# Tuning a minibinder against an ImmA/IrrE family metallo-endopeptidase

The starting design is a helical minibinder of 64 residues that rests its first and third helices against its target, an ImmA/IrrE family metallo-endopeptidase.

Target sequence: MTKEEIIDIIADLYEEHKISKLGFSLKQYCNEAGILLIPYSSFGSKRKNLIEFDEDGFNIINSESNCCEIYYNDEIFPKLRMNFTVPHEIGHISLGHNLKLGSETLKQNREANIFANEFYCPQVLIIYFNLLTKSKLMSTFNITSGYAETLLTKILQRRSLRFTPSEQRLLNIFLNNQKNKK

Starting binder: MSKQTEKLIYKAVKLMEVYSDDPELIKALQEEMERFAEENPDDQELIEDKIYEIVMGVIFKYKQ

Modelled complex:
């Protein structure tokens, strides 16, 4: 799956869920999308087993109820790290990776990482709203300093500041959602 | 049995331990996973489906 195809899926999700705010609530998104968002700490002493299973997080898809569950480690820099981990797992679900507790392939991991970046911190919105500093990214999206630097590096490496067709579509949907919110 | 399958079974056991306090059940389920993998050594997808079915059975029982 190409980056453009992934951004088109993200645009569809922005339109479906009426996403109109930078740094929108991932918990609220998951609730609306039928995804249970479950912190490891809710399992008390058993959370060590979850960490041993996967240090960051994973998802389970209940084929009988079509209910999706995302488990995430909320005890390792929880507020800031979850804003990458949770979108990464949303990416696996939304891109149909169906991991069935198995390890993701390199391709699936690459696709879920692209999804995480472009779903929660889309380059097109970063450029359009002039969020081109680490400080602005951290405060707007509530992400770690290291993640903010990674995003800036990727933007500075663009061959063109012109938006791609998928990026333009995502931007137009976001701006339309903001207009209709009021 | 492949290294990929061994890792998956290990992770499956760790996840089942979250949802069950019965170490004899978990050991029996681990042995069932290992037997199934040995009986189907060339079909990784079938092995993964069986392991998933076993783990989800434990999880669903817990949530009831």
């Amino acid at each position: 799956m190409t980056k453009e195809e992934i951004i088109d899926i993200i645009a569809d999700l922005y339109e479906e869920h009426k996403i109109s705010k930078l740094g929108f609530s991932l918990k609220q998104y998951c609730n609306e999308a039928g995804i249970l968002l479950i912190p490891y700490s809710s399992f008390g002493s058993k959370r060590k087993n979850l960490i041993e299973f996967d240090e960051d997080g994973f998802n389970i898809i209940n084929s009988e109820s079509n209910c999706c569950e995302i488990y995430y480690n909320d005890e390792i820099f929880p507020k800031l790290r979850m804003n990458f981990t949770v979108p990464h797992e949303i990416g696996h679900i939304s891109l149909g990776h169906n991991l069935k507790l198995g390890s993701e392939t390199l391709k699936q991991n690459r696709e879920a990482n692209i999804f995480a970046n472009e779903f929660y911190c889309p380059q097109v919105l970063i450029i359009y709203f002039n969020l081109l500093t680490k400080s602005k990214l951290m405060s707007t999206f509530n992400i770690t300093s290291g993640y903010a630097e990674t995003l800036l590096t990727k933007i500075l490496q663009r061959r063109s500041l012109r938006f791609t067709p998928s990026e333009q579509r995502l931007l137009n949907i976001f701006l339309n959602n903001q207009k209709n919110k009021k | 049995m492949s290294k990929q399958t061994e890792k998956l079974i290990y992770k499956a056991v760790k996840l089942m331990e979250v949802y069950s306090d019965d170490p004899e059940l978990i050991k029996a389920l681990q042995e069932e996973m290992e037997r199934f993998a040995e009986e189907n050594p060339d079909d990784q997808e079938l092995i993964e489906d069986k392991i998933y079915e076993i783990v989800m059975g434990v999880i669903f029982k817990y949530k009831q």

Every structure here, like every effect on binding, is a computational call rather than a measurement.

Along binder helix 1, Leu8, Leu15, Val18 and Tyr19 cover a largely hydrophobic surface formed by target Phe43, Leu50, Phe53, Phe58, Tyr71 and Leu101. Binder Tyr10, Lys11, Glu17 and Tyr19 supply hydrogen bonds, and Asp21, in the following loop, pairs with target Lys46. From helix 3, binder Tyr52, Val55 and Met56 lie against target Ile60, Lys100 and Leu101, while binder Asp49 and Lys63 form salt bridges with target Lys100 and Glu69, respectively.

Each mutant is compared with its parent, the best design up to that point.

## Polar contacts along helix 1

For p.Glu17Arg, the predicted direction of binding is sharply downward, and the parent stays. Binder Glu17 hydrogen-bonds to target Asn49 and, through its backbone, to target Lys46. The mutant cannot be placed reliably, so its contacts are unknown. One plausible cause is the charge reversal, which puts a positive side chain near the target's lysine.

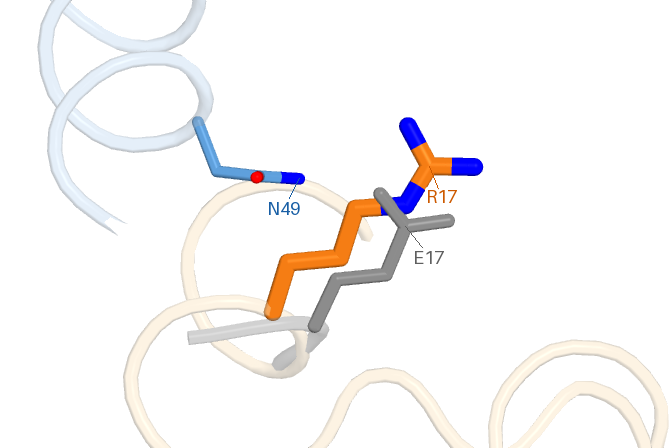
The p.Glu17Arg mutant is laid onto its parent's pose beside target Asn49, with the old side chain gray, the new one orange and the target's residues blue. The close-ups each come from a single predicted structure, whose polar contacts are dashed; the text counts only contacts that most of the models share.

In this binder, p.Lys11Trp is predicted to hinder binding severely and is dropped. Binder Lys11 lies against target Phe53 and hydrogen-bonds to its backbone. With tryptophan, no dependable binding arrangement emerges. A rigid, bulky ring may be a poor substitute for a flexible chain whose tip can reach the target backbone.

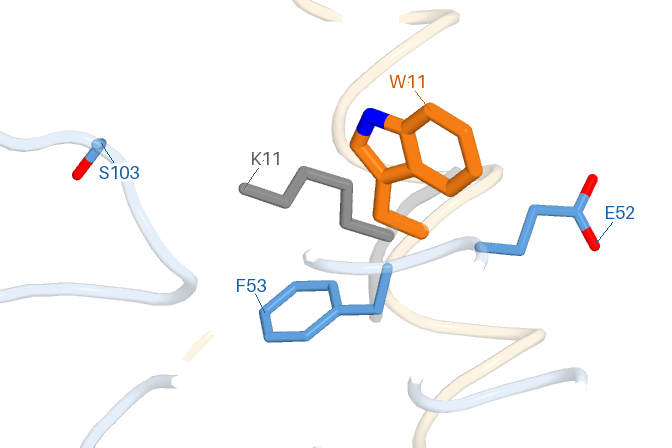
The p.Lys11Trp mutation is shown with target Glu52, Phe53 and Ser103.

## The target-facing side of helix 3

The p.Lys63His mutant has modelled binding on par with the parent's and is not kept. The salt bridge from binder Lys63 to target Glu69 gives way to a glancing contact, which suggests that this charge pair contributes little.

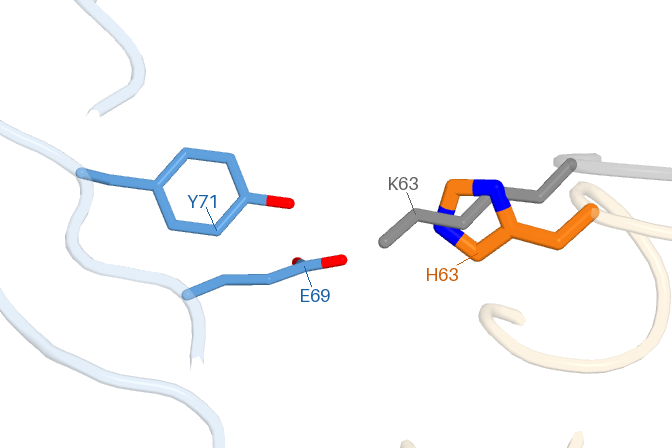
The p.Lys63His mutation is shown with target Glu69 and Tyr71.

Introducing p.Lys63Tyr leaves predicted affinity about where it is, so lysine remains. The tyrosine trades the salt bridge with target Glu69 for a hydrogen bond to target Tyr71. Since lysine, histidine and tyrosine fare alike, this position near the binder's end appears tolerant.

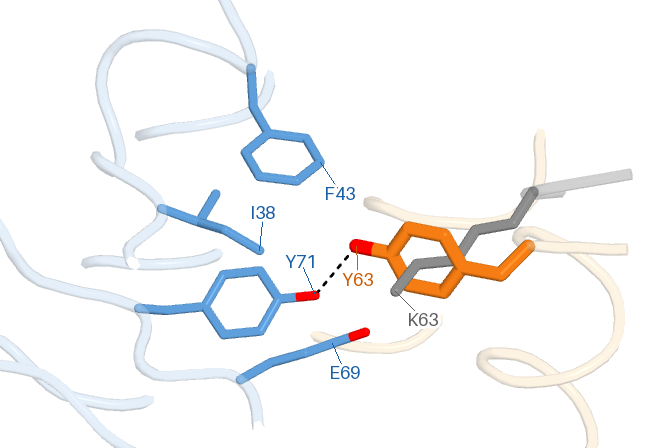
The p.Lys63Tyr mutation appears among target Ile38, Phe43, Glu69 and Tyr71.

Should the binder carry p.Tyr52His, its affinity is expected to rise, and this mutant becomes the parent. Binder Tyr52 hydrogen-bonds to the backbone of target Ile61 and touches target Lys100 and Leu101, whereas histidine at this stage keeps only the Lys100 contact. Those losses do not explain the gain, although the smaller polar ring may sit more comfortably beside the target loop.

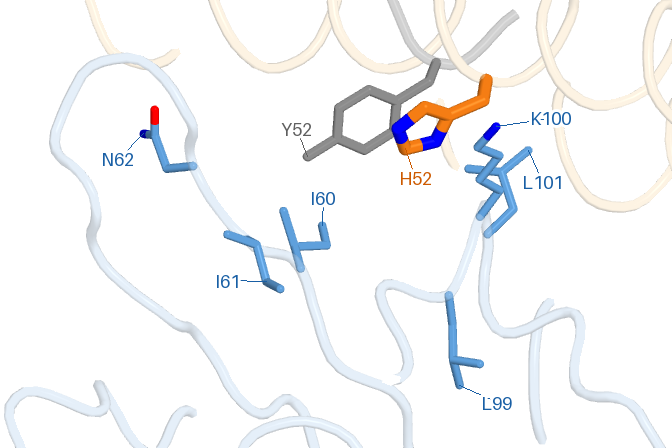
The p.Tyr52His mutation appears with target Ile60, Ile61, Asn62, Leu99, Lys100 and Leu101.

## Beside the target's aromatic rings

With p.Tyr19Ile, predicted binding moves steeply downward, and the mutation is discarded. Binder Tyr19 hydrogen-bonds to target Tyr71, but isoleucine finds no lasting partner, probably because it lacks both the reach and the hydroxyl. Elsewhere, binder Lys14 now touches target Asn49 and the backbone of binder Val18 hydrogen-bonds to target Lys46, without making up the loss.

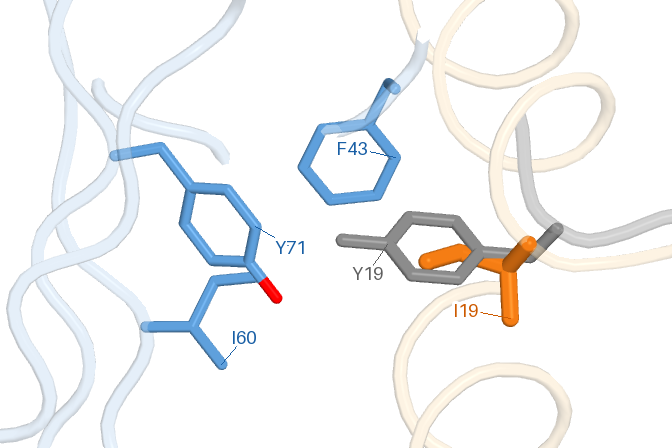
The p.Tyr19Ile mutation is shown with target Phe43, Ile60 and Tyr71.

For this binder, p.Lys11Arg is computed to be about neutral, so the parent stands. Arginine preserves lysine's packing and hydrogen bond with target Phe53 and adds a hydrogen bond to the backbone of target Leu101. Meanwhile, binder Phe60 loses touch with target Glu64. Another long, positive side chain seems to serve here, but an added hydrogen bond need not bring a net gain.

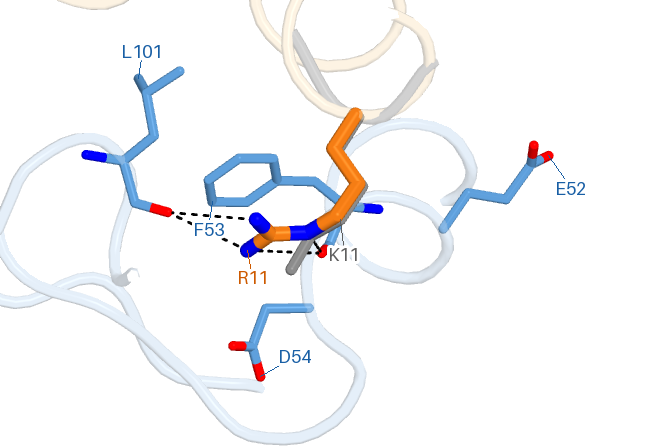
The p.Lys11Arg mutation appears with target Glu52, Phe53, Asp54 and Leu101.

## Around the target's Leu99 to Ser103 loop

The p.Glu48Gln mutant is predicted to bind more strongly than the parent and replaces it, with His52 carried along. Binder Glu48 only grazes target Ser103, while glutamine hydrogen-bonds to it. Binder Tyr19 also settles against target Tyr71. Glutamine has much the same shape as glutamate but is uncharged and can donate hydrogen bonds, and either difference could account for the benefit.

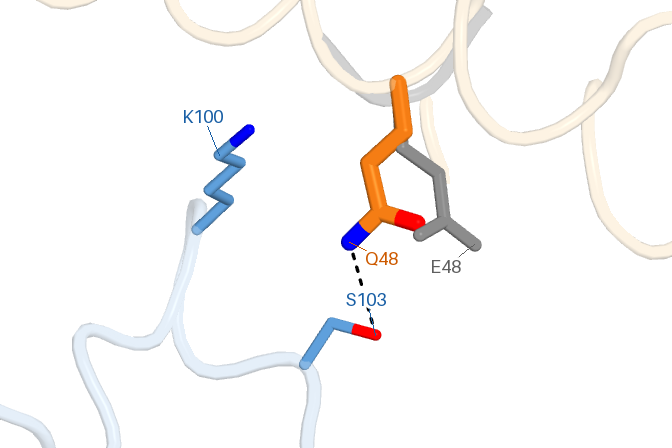
The p.Glu48Gln mutation is shown with target Lys100 and Ser103.

Introducing p.Leu8His lowers the modelled affinity, so leucine stays. Binder Leu8 rests against target Leu101, whereas histidine holds no consistent contact with the target. The likely cost is the lost hydrophobic pairing, which a more polar ring does not reproduce.

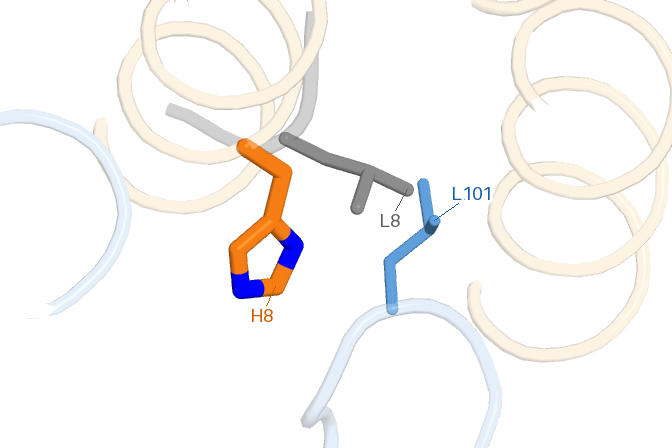
The p.Leu8His mutation appears beside target Leu101.

## The start and middle of helix 1

Should the binder carry p.Gln4Glu, its affinity is expected to hold steady, and the mutation is not adopted. Neither glutamine nor glutamate maintains contact with the target from this position, so the added charge presumably has little to act on.

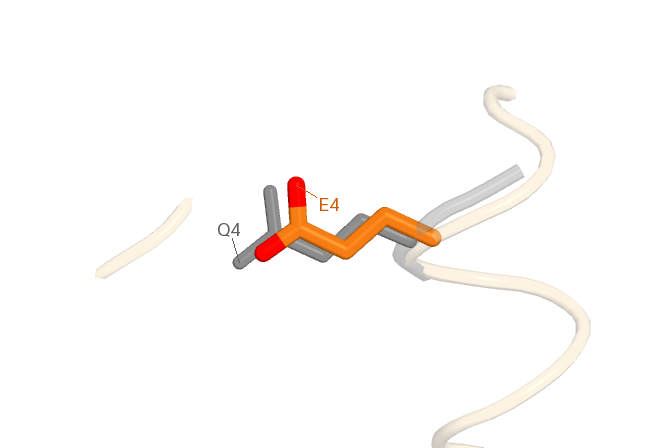
The p.Gln4Glu mutation is shown with no target residue near enough to draw.

For p.Leu15Ile, the computed direction of binding is strongly downward, and the parent is retained. Both side chains touch target Phe53 and Phe58, so the contacts alone do not explain the drop. Isoleucine branches closer to the backbone and is somewhat less favorable in a helix, which may disturb the fit. Residues of equal size and similar hydrophobicity are not always interchangeable.

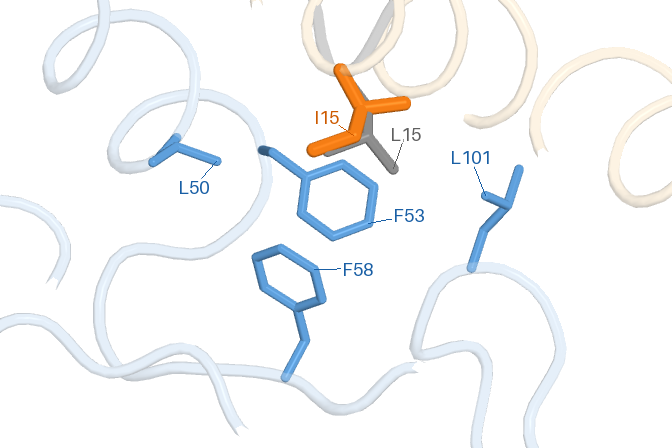
The p.Leu15Ile mutation appears among target Leu50, Phe53, Phe58 and Leu101.

## Along the target backbone at Leu99, Leu101 and Phe53

In this binder, p.His52Arg is predicted to hinder binding greatly and is set aside. Arginine exchanges histidine's contact with target Lys100 for a hydrogen bond to the backbone of target Leu99, and binder Ile59 comes to rest on target Ile60. A long, positive side chain may be poorly suited to a site next to the target's lysine.

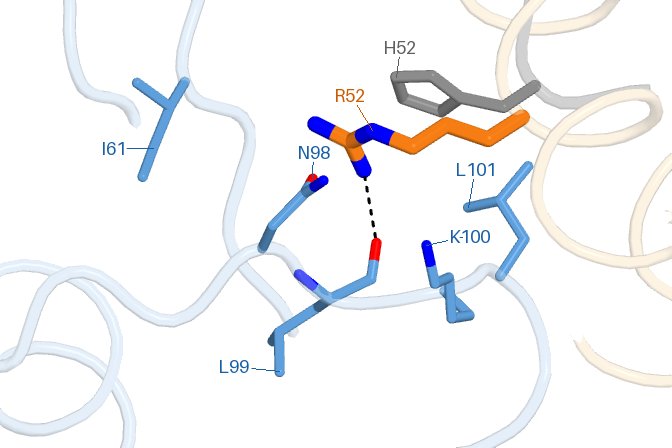
The p.His52Arg mutation is shown with target Ile61, Asn98, Leu99, Lys100 and Leu101.

The p.His52Tyr mutant, which restores the starting residue, has far weaker predicted binding than the parent, so histidine stays. Binder His52 lies against target Lys100, but the tyrosine version yields no trustworthy placement. The direction agrees with the earlier comparison, though the effect is larger now that binder Gln48 is present, for reasons the contacts cannot supply. Both tyrosine and arginine are bigger than histidine, suggesting a preference for a compact side chain.

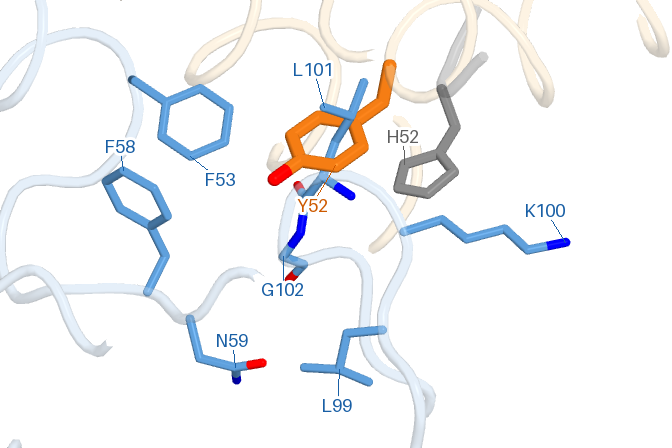
The p.His52Tyr mutant is laid onto its parent's pose near target Phe53, Phe58, Asn59 and Leu99 through Gly102.

Introducing p.Ala12Asn raises predicted affinity, and it joins His52 and Gln48 in the new parent. Binder Ala12 scarcely reaches target Leu101, whereas asparagine hydrogen-bonds to its backbone. Binder Leu8, Lys14 and Leu15 gain contacts with target Gly102, Asn49 and Leu101, respectively, while binder Gln48 loses its hydrogen bond to target Ser103. The short amide may anchor the target loop in a slightly different seating.

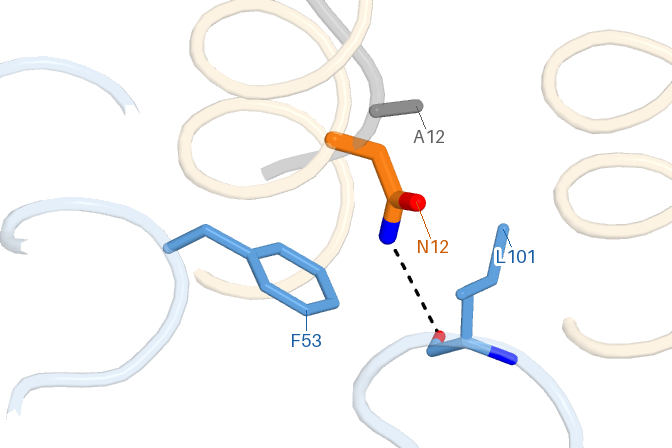
The p.Ala12Asn mutation appears with target Phe53 and Leu101.

Should the binder carry p.Lys11Tyr, its affinity is expected to fall, so lysine is kept. Tyrosine still lies against target Phe53 but gives up the hydrogen bond to its backbone. Binder Tyr10 gains packing against target Glu52, and binder Lys14 parts from target Asn49. Taken with tryptophan and arginine, this points to a preference for a flexible, positive hydrogen-bond donor over an aromatic ring.

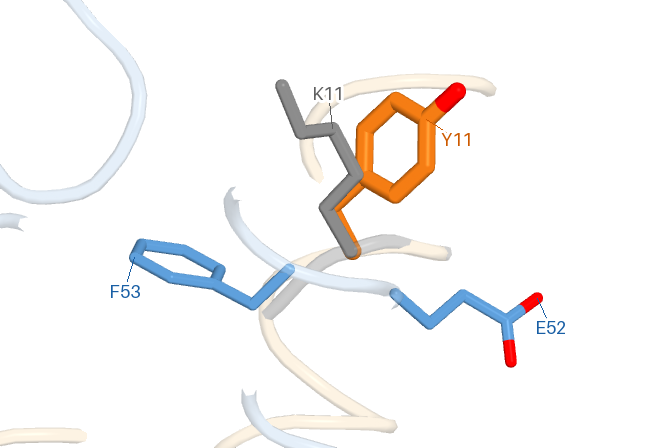
The p.Lys11Tyr mutation is shown with target Glu52 and Phe53.

## The interface as a whole

The best design carries p.Ala12Asn, p.Glu48Gln and p.Tyr52His. Its predicted binding is far better than the starting design's, and its interface is modelled with confidence.

Final binder: MSKQTEKLIYKNVKLMEVYSDDPELIKALQEEMERFAEENPDDQELIQDKIHEIVMGVIFKYKQ

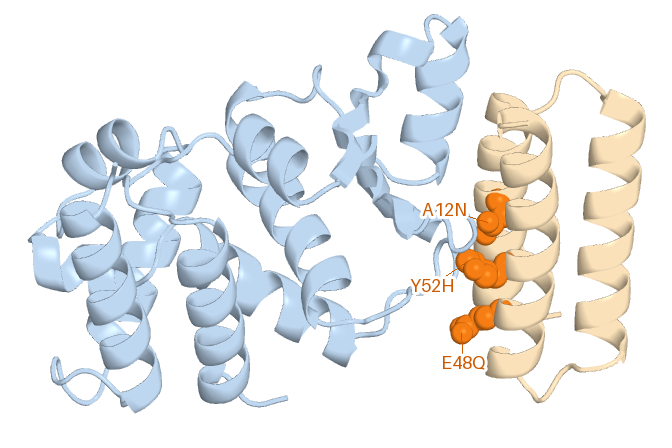
The final complex has the target in pale blue and the binder in pale orange, with the side chains changed from the start as orange spheres.

The predictions favor a binder that surrounds target Leu101 and its loop with hydrophobic side chains and modestly sized polar ones. Binder Leu15, Val55 and Met56 touch that leucine, while binder Asn12 and, in the final model, His52 hydrogen-bond to its backbone. Binder Asp49 pairs with target Lys100. Glutamine is preferred to glutamate at binder position 48, although its hydrogen bond does not persist.

On binder helix 1, the predictions favor leucine at 8 and 15, lysine or arginine at 11 to reach the backbone of target Phe53, glutamate at 17 near target Lys46 and Asn49, and tyrosine at 19 to meet target Tyr71. Binder positions 4 and 63 tolerate the substitutions tried.

The binder changes they disfavor are histidine at 8, aromatic rings at 11, isoleucine at 15 or 19, arginine at 17, and the larger tyrosine or arginine at 52.